# Mutating a minibinder against a Sorangium carrier domain-containing protein

The target is a carrier domain-containing protein from Sorangium, possibly just one domain of it.

Target sequence: MKVRTKADVWRCVLETVEELMEDLDQEPGELTPDLTLMGDLGIKSMDVIHLILLLKDRIGRSLTYKDVFGEEQQPPGDLSLAQLSDLVCRGLRITA

Starting minibinder: SRYIVILVGMLPLLEEVIGELEEEHRKGSPRLKKSLRLLREFLDFIAEEFADLVKEAKKSGFKKEAEELKRQFEEIVREFEELARKN

Here is the predicted structure of the unmutated complex.
């Protein structure tokens, strides 16, 4: 899939989270932008690592740890799906 | 420096992951081998980026901080290798 728009990134994030949850034998329910990875979806830090790897492979472009967490002046914390999508958009320079 | 912020953010995530894998080891979790393969893949994925960030932090005047973060990363890798050796 070619990723060109914010909607494309959002769909990639959703598909990646669904793939991760299937791998964990978990039913995620409806995935909304406000749900957080660890607090709401209940995944562990190792699962965040797995998620980053799956996302990198799905997008196919050269993503780095910096692309996912950006150049923001804060340590990574628990991210919402919307925040993850926004970080990926910034790393891919997608504005529309 | 933004390089130091990124490096500082990586280490707590990796430390938490190591702790989770140690728990999987203690519990005899059937997923441990997969978790170890994924963490190895991730460490390989970030190794060049981590080295580049350390280099840039040194150039930006944060040599002592960068060396300490490099040492901490190397310790995490050593902990991973010990856990992988057991399994």

All structures and outcomes here are computed, and none has been measured in an experiment.

## Arg31Phe and Leu39Ser

With phenylalanine in place of Arg31 and serine in place of Leu39, both on binder helix 2, the modelled interface deteriorates. Arg31 forms a salt bridge with target Asp47, whereas phenylalanine finds no lasting partner. Leu39 rests against target Met46, which the small, polar serine only grazes. Either loss could be responsible, and the starting design remains the current lead.

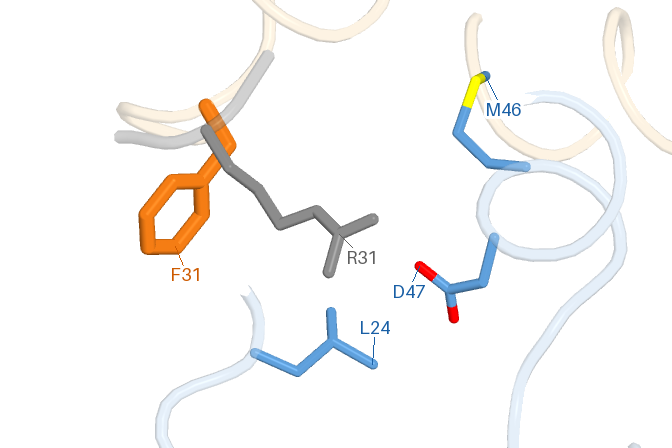
Phenylalanine in place of Arg31 near target Leu24, Met46 and Asp47, with the old side chain gray, the new one orange and the target blue. In every panel, a dashed line is a polar contact in that particular model; some don't hold up in repeat predictions, and the text doesn't count them.

## Val17Met and Glu49Ile

Methionine in place of Val17 and isoleucine in place of Glu49 make this candidate far less likely to bind, by the model. It has no reliable docked position, so only the old contacts can guide us. Val17, on binder helix 1, fits against target Ser45, Met46 and Ile49. Glu49, on helix 2, hydrogen bonds to target Thr64 and the backbone of Tyr65 and Lys66, which isoleucine's side chain cannot do.

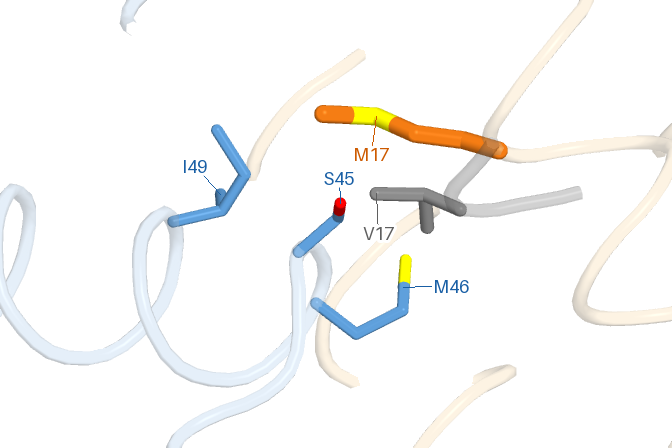
Methionine in place of Val17, with target Ser45, Met46 and Ile49.

## Leu39Ala and Glu49Leu

The modelled interface deteriorates sharply with alanine in place of Leu39 and leucine in place of Glu49. Alanine hardly reaches target Met46. Leucine lies against target Tyr65 and Phe69 but gives up all of the glutamate's hydrogen bonds, and binder Met10 and Phe42 lose their contact with Tyr65. Hydrophobic contact seems a poor substitute for that polar network, though the two mutations are not separated.

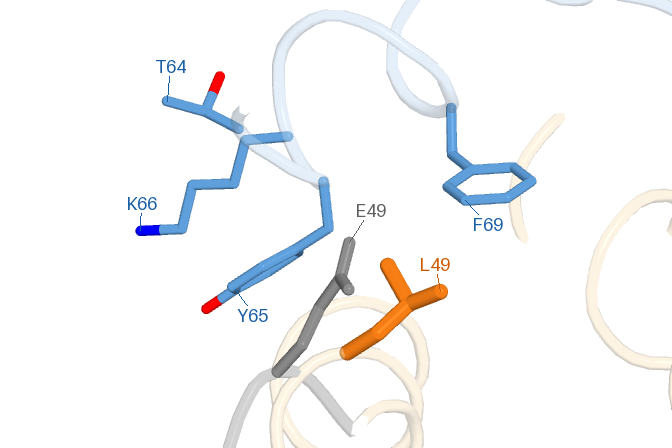
Leucine in place of Glu49, with target Thr64, Tyr65, Lys66 and Phe69.

## Glu20Gln and Leu39Phe

Glutamine in place of Glu20 and phenylalanine in place of Leu39 leave the modelled interface about level with the current lead, so neither is kept. Glu20, on binder helix 1, lies against target Lys44 and hydrogen bonds to the Ser45 side chain and the backbone of Ser45 and Met46. Glutamine has the same reach and retains the backbone bonds, suggesting that the charge is dispensable. Phe39 only brushes target Met46, so close packing there may also be optional.

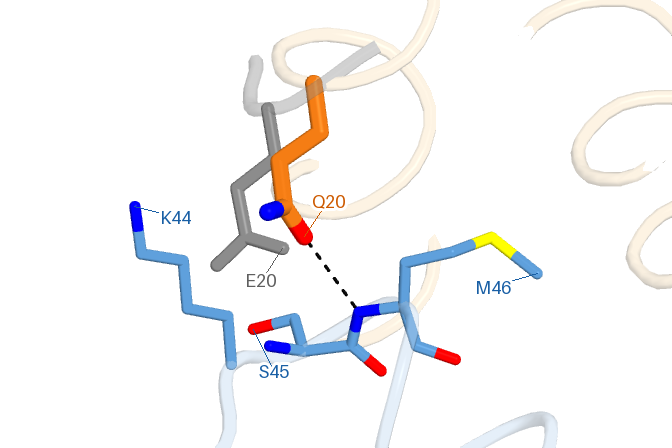
Glutamine in place of Glu20, with target Lys44, Ser45 and Met46.

## Arg31Tyr and Glu49Arg

By the model, a candidate with tyrosine in place of Arg31 and arginine in place of Glu49 is much less likely to bind. No trustworthy complex emerges. Tyrosine cannot form the salt bridge to target Asp47, and arginine brings hydrogen bond donors to a stretch of target backbone that probably needs an acceptor.

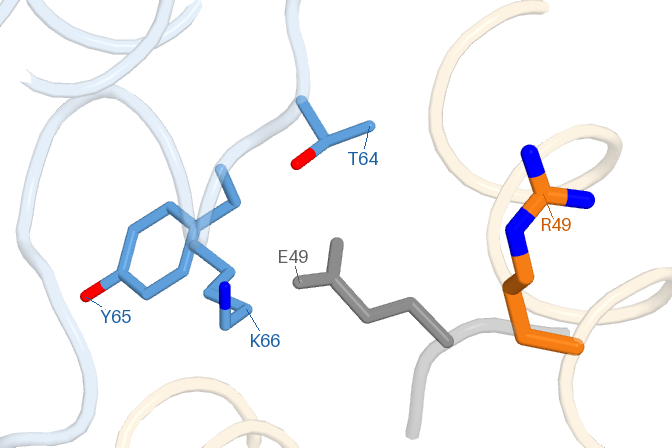
Arginine in place of Glu49, with target Thr64, Tyr65 and Lys66.

## Glu20Asp and Phe45Met

Here aspartate in place of Glu20 comes with methionine in place of Phe45, and the modelled interface deteriorates greatly. Aspartate, one carbon shorter, bonds to target Ser45 but misses the backbone. On binder helix 2, Phe45 covers target Lys56, Leu63 and Thr64, while methionine meets Leu53 and Lys56 and lets go of the other two.

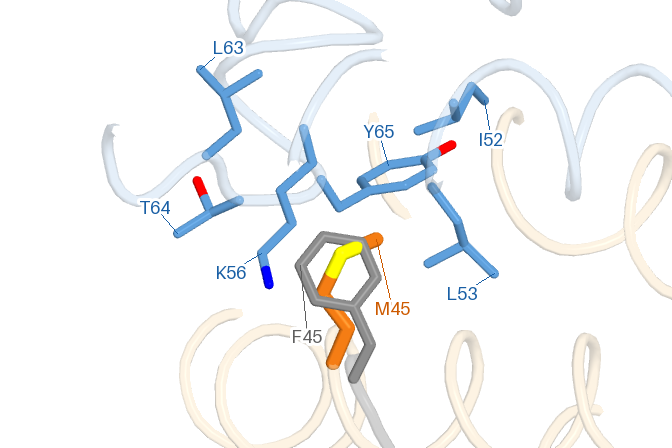
Methionine in place of Phe45, with target Ile52, Leu53, Lys56, Leu63, Thr64 and Tyr65.

## Ile6Leu and Glu20Lys

Leucine in place of Ile6 and lysine in place of Glu20 yield a candidate far less likely to bind, with no dependable placement in the model. Ile6, on binder helix 1, sits against target Tyr65 and Lys66, where leucine's different branching may fit less well. Lysine cannot accept the backbone hydrogen bonds and would put a positive charge beside target Lys44, which looks the likelier problem.

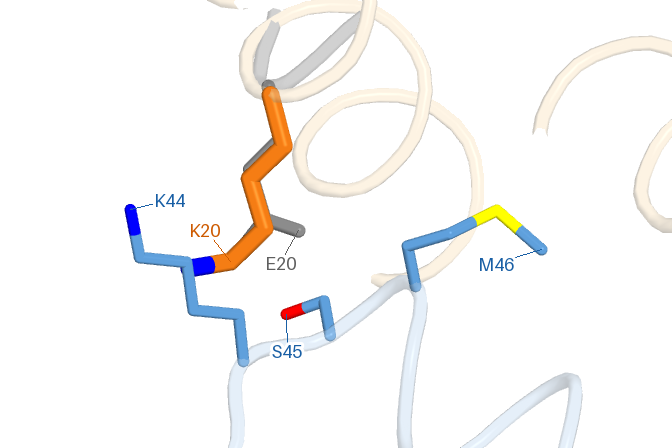
Lysine in place of Glu20, laid onto the earlier design's pose, with target Lys44, Ser45 and Met46.

## Glu20Asp and Ile46Val

Pairing aspartate in place of Glu20 with valine in place of Ile46 makes the modelled interface deteriorate steeply. Binder position 46, on helix 2, only skims target Tyr65 with either side chain. Aspartate again bonds to target Ser45 without reaching the backbone, and binder Leu21 loses target Met46. Two large drops with aspartate suggest that length matters more than charge here.

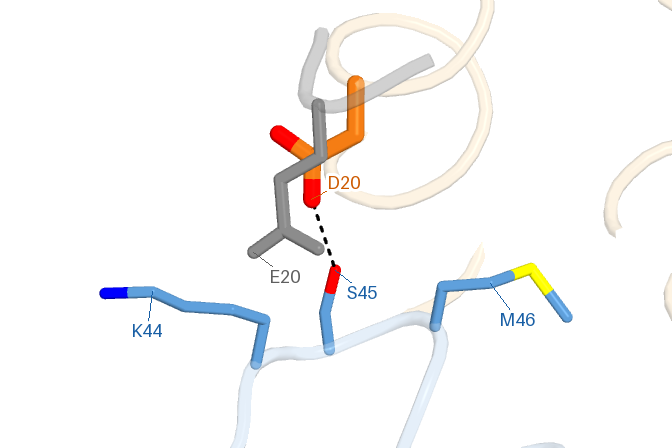
Aspartate in place of Glu20, with target Lys44, Ser45 and Met46.

## Glu20Gln and Leu21Gln

With glutamine in place of both Glu20 and Leu21, the model finds binding much less likely. Gln21 still touches target Met46, as leucine does, but Gln20 now makes no backbone bonds, and binder Leu13 and Ser35 lose packing contacts. Since Gln20 is tolerated alongside Phe39, suspicion falls on position 21, where a polar amide probably suits the greasy methionine poorly.

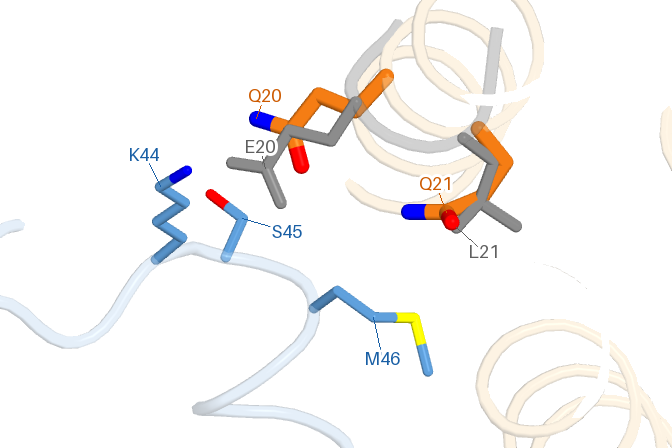
Glutamine in place of Glu20 and Leu21, with target Lys44, Ser45 and Met46.

## Glu16Asp and Leu38Phe

Aspartate in place of Glu16 and phenylalanine in place of Leu38 make little difference to the modelled interface. On binder helix 1, the shorter aspartate nearly loses target Ser45. On helix 2, phenylalanine keeps leucine's contacts with target His50 and Leu53 but not Met46. Gains elsewhere, such as binder Leu39 meeting target Ile49, may compensate. The starting design is still the current lead.

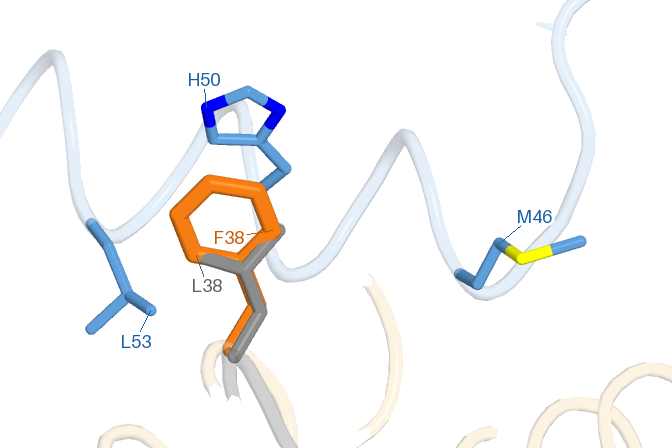
Phenylalanine in place of Leu38, with target Met46, His50 and Leu53.

## Val5Ala and Gly9Ser

The modelled interface improves with alanine in place of Val5 and serine in place of Gly9, both on binder helix 1. Alanine settles against target Gln73, which valine only grazes. Gly9 makes just glancing contact with target Tyr65, Pro75 and Pro76, whereas Ser9 hydrogen bonds to Tyr65 through its backbone. Both new residues also favor a helix more than the old ones, which may help. This candidate becomes the current lead.

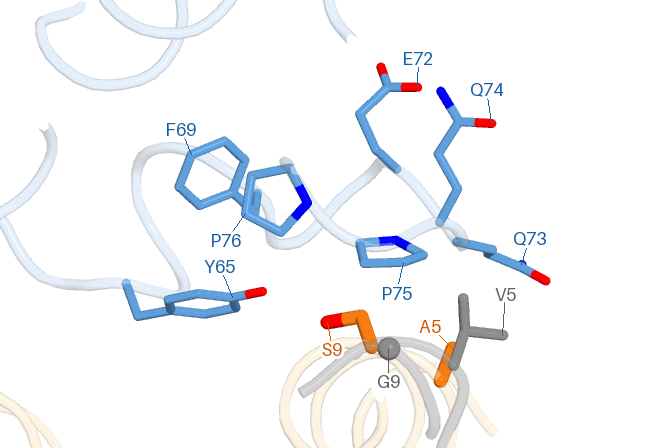
Serine in place of Gly9 and alanine in place of Val5, with target Tyr65, Phe69 and Glu72 through Pro76.

## Glu15Asn and Ser35His

Asparagine in place of Glu15 and histidine in place of Ser35 give a candidate more likely to bind, by the model. Position 15, on binder helix 1, has no stable target contact either way. On helix 2, histidine touches target Met46 as serine does, perhaps covering it better. However, the binder loses the Ser9 backbone bond and the Arg31 salt bridge, so the contacts do not clearly explain the gain. Both mutations join the current lead.

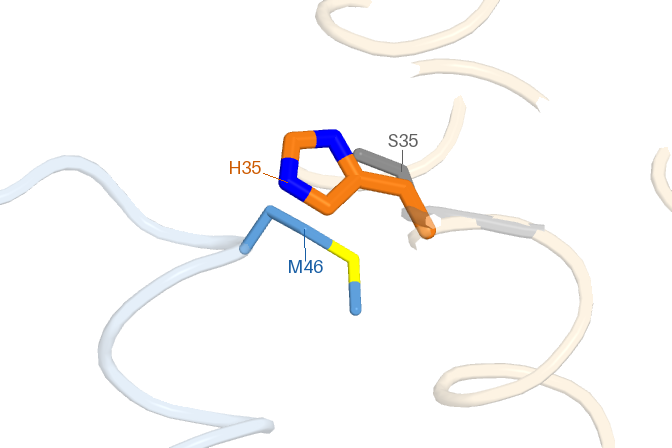
Histidine in place of Ser35, with target Met46.

## Leu13Met and Glu41Pro

When the binder takes methionine in place of Leu13 and proline in place of Glu41, the modelled interface deteriorates badly. Leu13, on helix 1, nestles against target Ser45, Val48 and Ile49, and Glu41 leans on target Leu53. Neither replacement holds any contact. Proline removes a negative charge near target Asp57, but it probably also distorts the middle of helix 2.

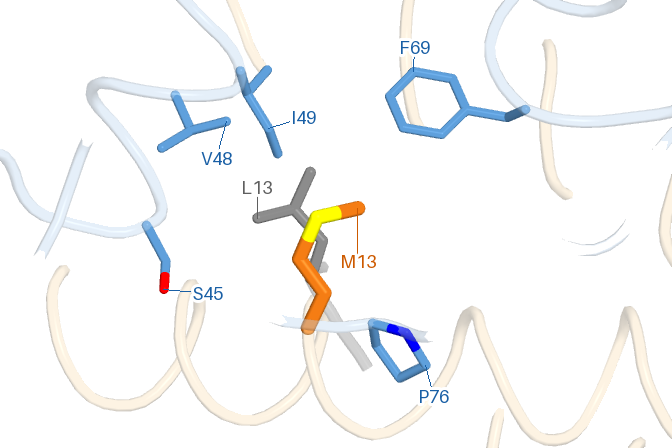
Methionine in place of Leu13, with target Ser45, Val48, Ile49, Phe69 and Pro76.

## Arg2Pro and Pro12Thr

Proline in place of Arg2 and threonine in place of Pro12 improve the modelled interface. Neither old residue engages the target in the current lead. Pro2 does not either, but Thr12 reaches target Pro75, and binder Arg31 gains a hydrogen bond to the backbone of target Asp23. Proline is easily accommodated at a helix's start and disruptive further in, so helix 1 may also be more regular. This is the new current lead.

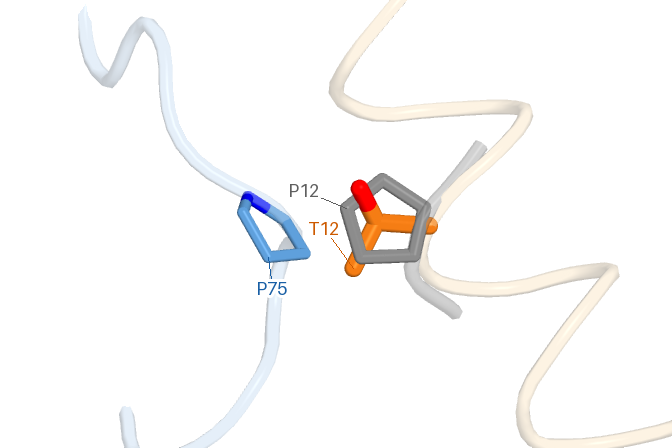
Threonine in place of Pro12, with target Pro75.

## Glu20Leu and His35Phe

Binding becomes less likely, by the model, with leucine in place of Glu20 and phenylalanine in place of His35. Phenylalanine touches target Met46, as histidine does. Leucine also lies on Met46 but cannot hydrogen bond to the target backbone, and binder Glu16 and Arg31 lose hydrogen bonds too. These polar losses plausibly account for the drop.

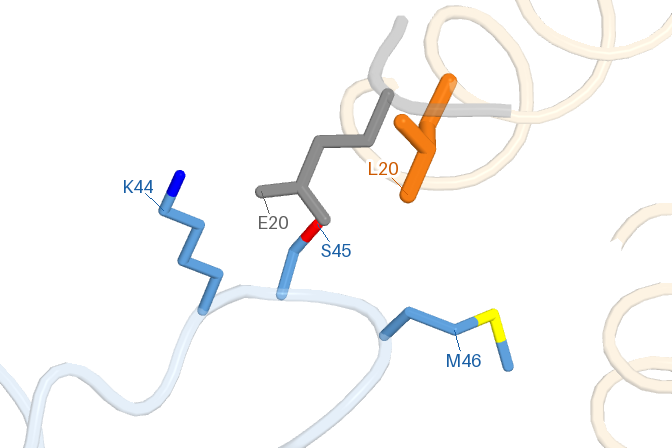
Leucine in place of Glu20, with target Lys44, Ser45 and Met46.

## Glu20Asn and Glu41Ile

Asparagine in place of Glu20, together with isoleucine in place of Glu41, causes the modelled interface to deteriorate. Isoleucine keeps the contact with target Leu53 and removes the like charge near Asp57, which looks harmless. Asparagine behaves like the equally short aspartate, bonding to target Ser45 but missing the backbone, and is the more probable cause.

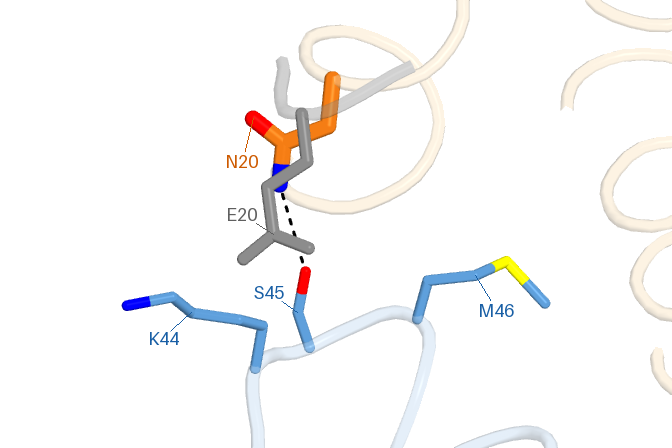
Asparagine in place of Glu20, with target Lys44, Ser45 and Met46.

## Ser9Met and Leu13Asn

The modelled interface holds roughly steady with methionine in place of Ser9 and asparagine in place of Leu13. Methionine trades the hydrogen bond that serine now makes to target Tyr65 for packing across Tyr65, Phe69 and Pro75. Asparagine loses leucine's contacts with target Ser45, Val48 and Ile49. The changes may offset each other, and the current lead stays.

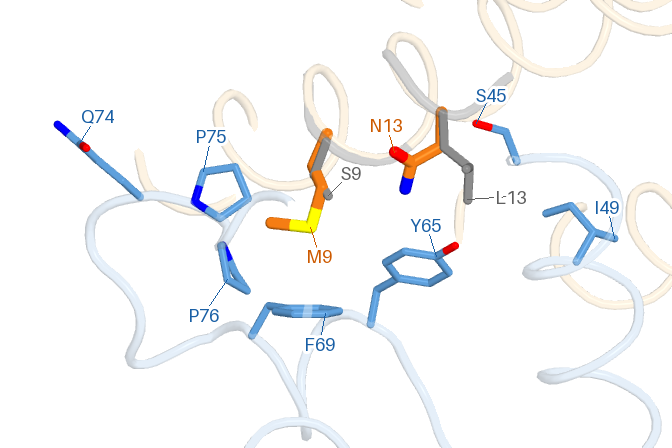
Methionine in place of Ser9 and asparagine in place of Leu13, with target Ser45, Ile49, Tyr65, Phe69 and Gln74 through Pro76.

## What this target wants from a binder

The best design carries Pro2, Ala5, Ser9, Thr12, Asn15 and His35. By the model, it is far more likely to bind than the start, and its interface is confidently predicted.

Final sequence: SPYIAILVSMLTLLNEVIGELEEEHRKGSPRLKKHLRLLREFLDFIAEEFADLVKEAKKSGFKKEAEELKRQFEEIVREFEELARKN

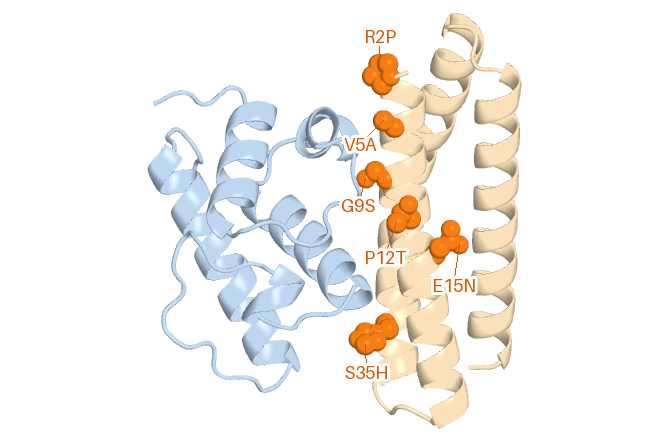
The final complex, with the target pale blue, the binder pale orange and side chains that differ from the start as orange spheres.

The predictions favor two polar anchors. Binder Glu20 reaches the backbone of target Ser45 and Met46, and only the equally long glutamine appears in a candidate that holds level. Binder Glu49 bonds to target Thr64 and the backbone of Tyr65 and Lys66, and every candidate replacing it fares much worse.

Between the anchors, they favor hydrophobic side chains. Binder Leu13, Val17, Leu21, Leu38 and Phe42 cover the target helix running from Ser45 to Leu53, Phe45 covers target Leu63 and Thr64, and Ile6 and Met10 meet target Tyr65. At the edges, binder Ser9 bonds to target Tyr65, Thr12 touches target Pro75, and Arg31 and Lys34 pair with target Asp23.

The predictions argue against short, hydrophobic or positive residues at binder position 20, hydrophobic or positive ones at 49, a polar residue at 21, and proline in mid-helix. Because mutations come in pairs throughout, each single-position preference remains an inference.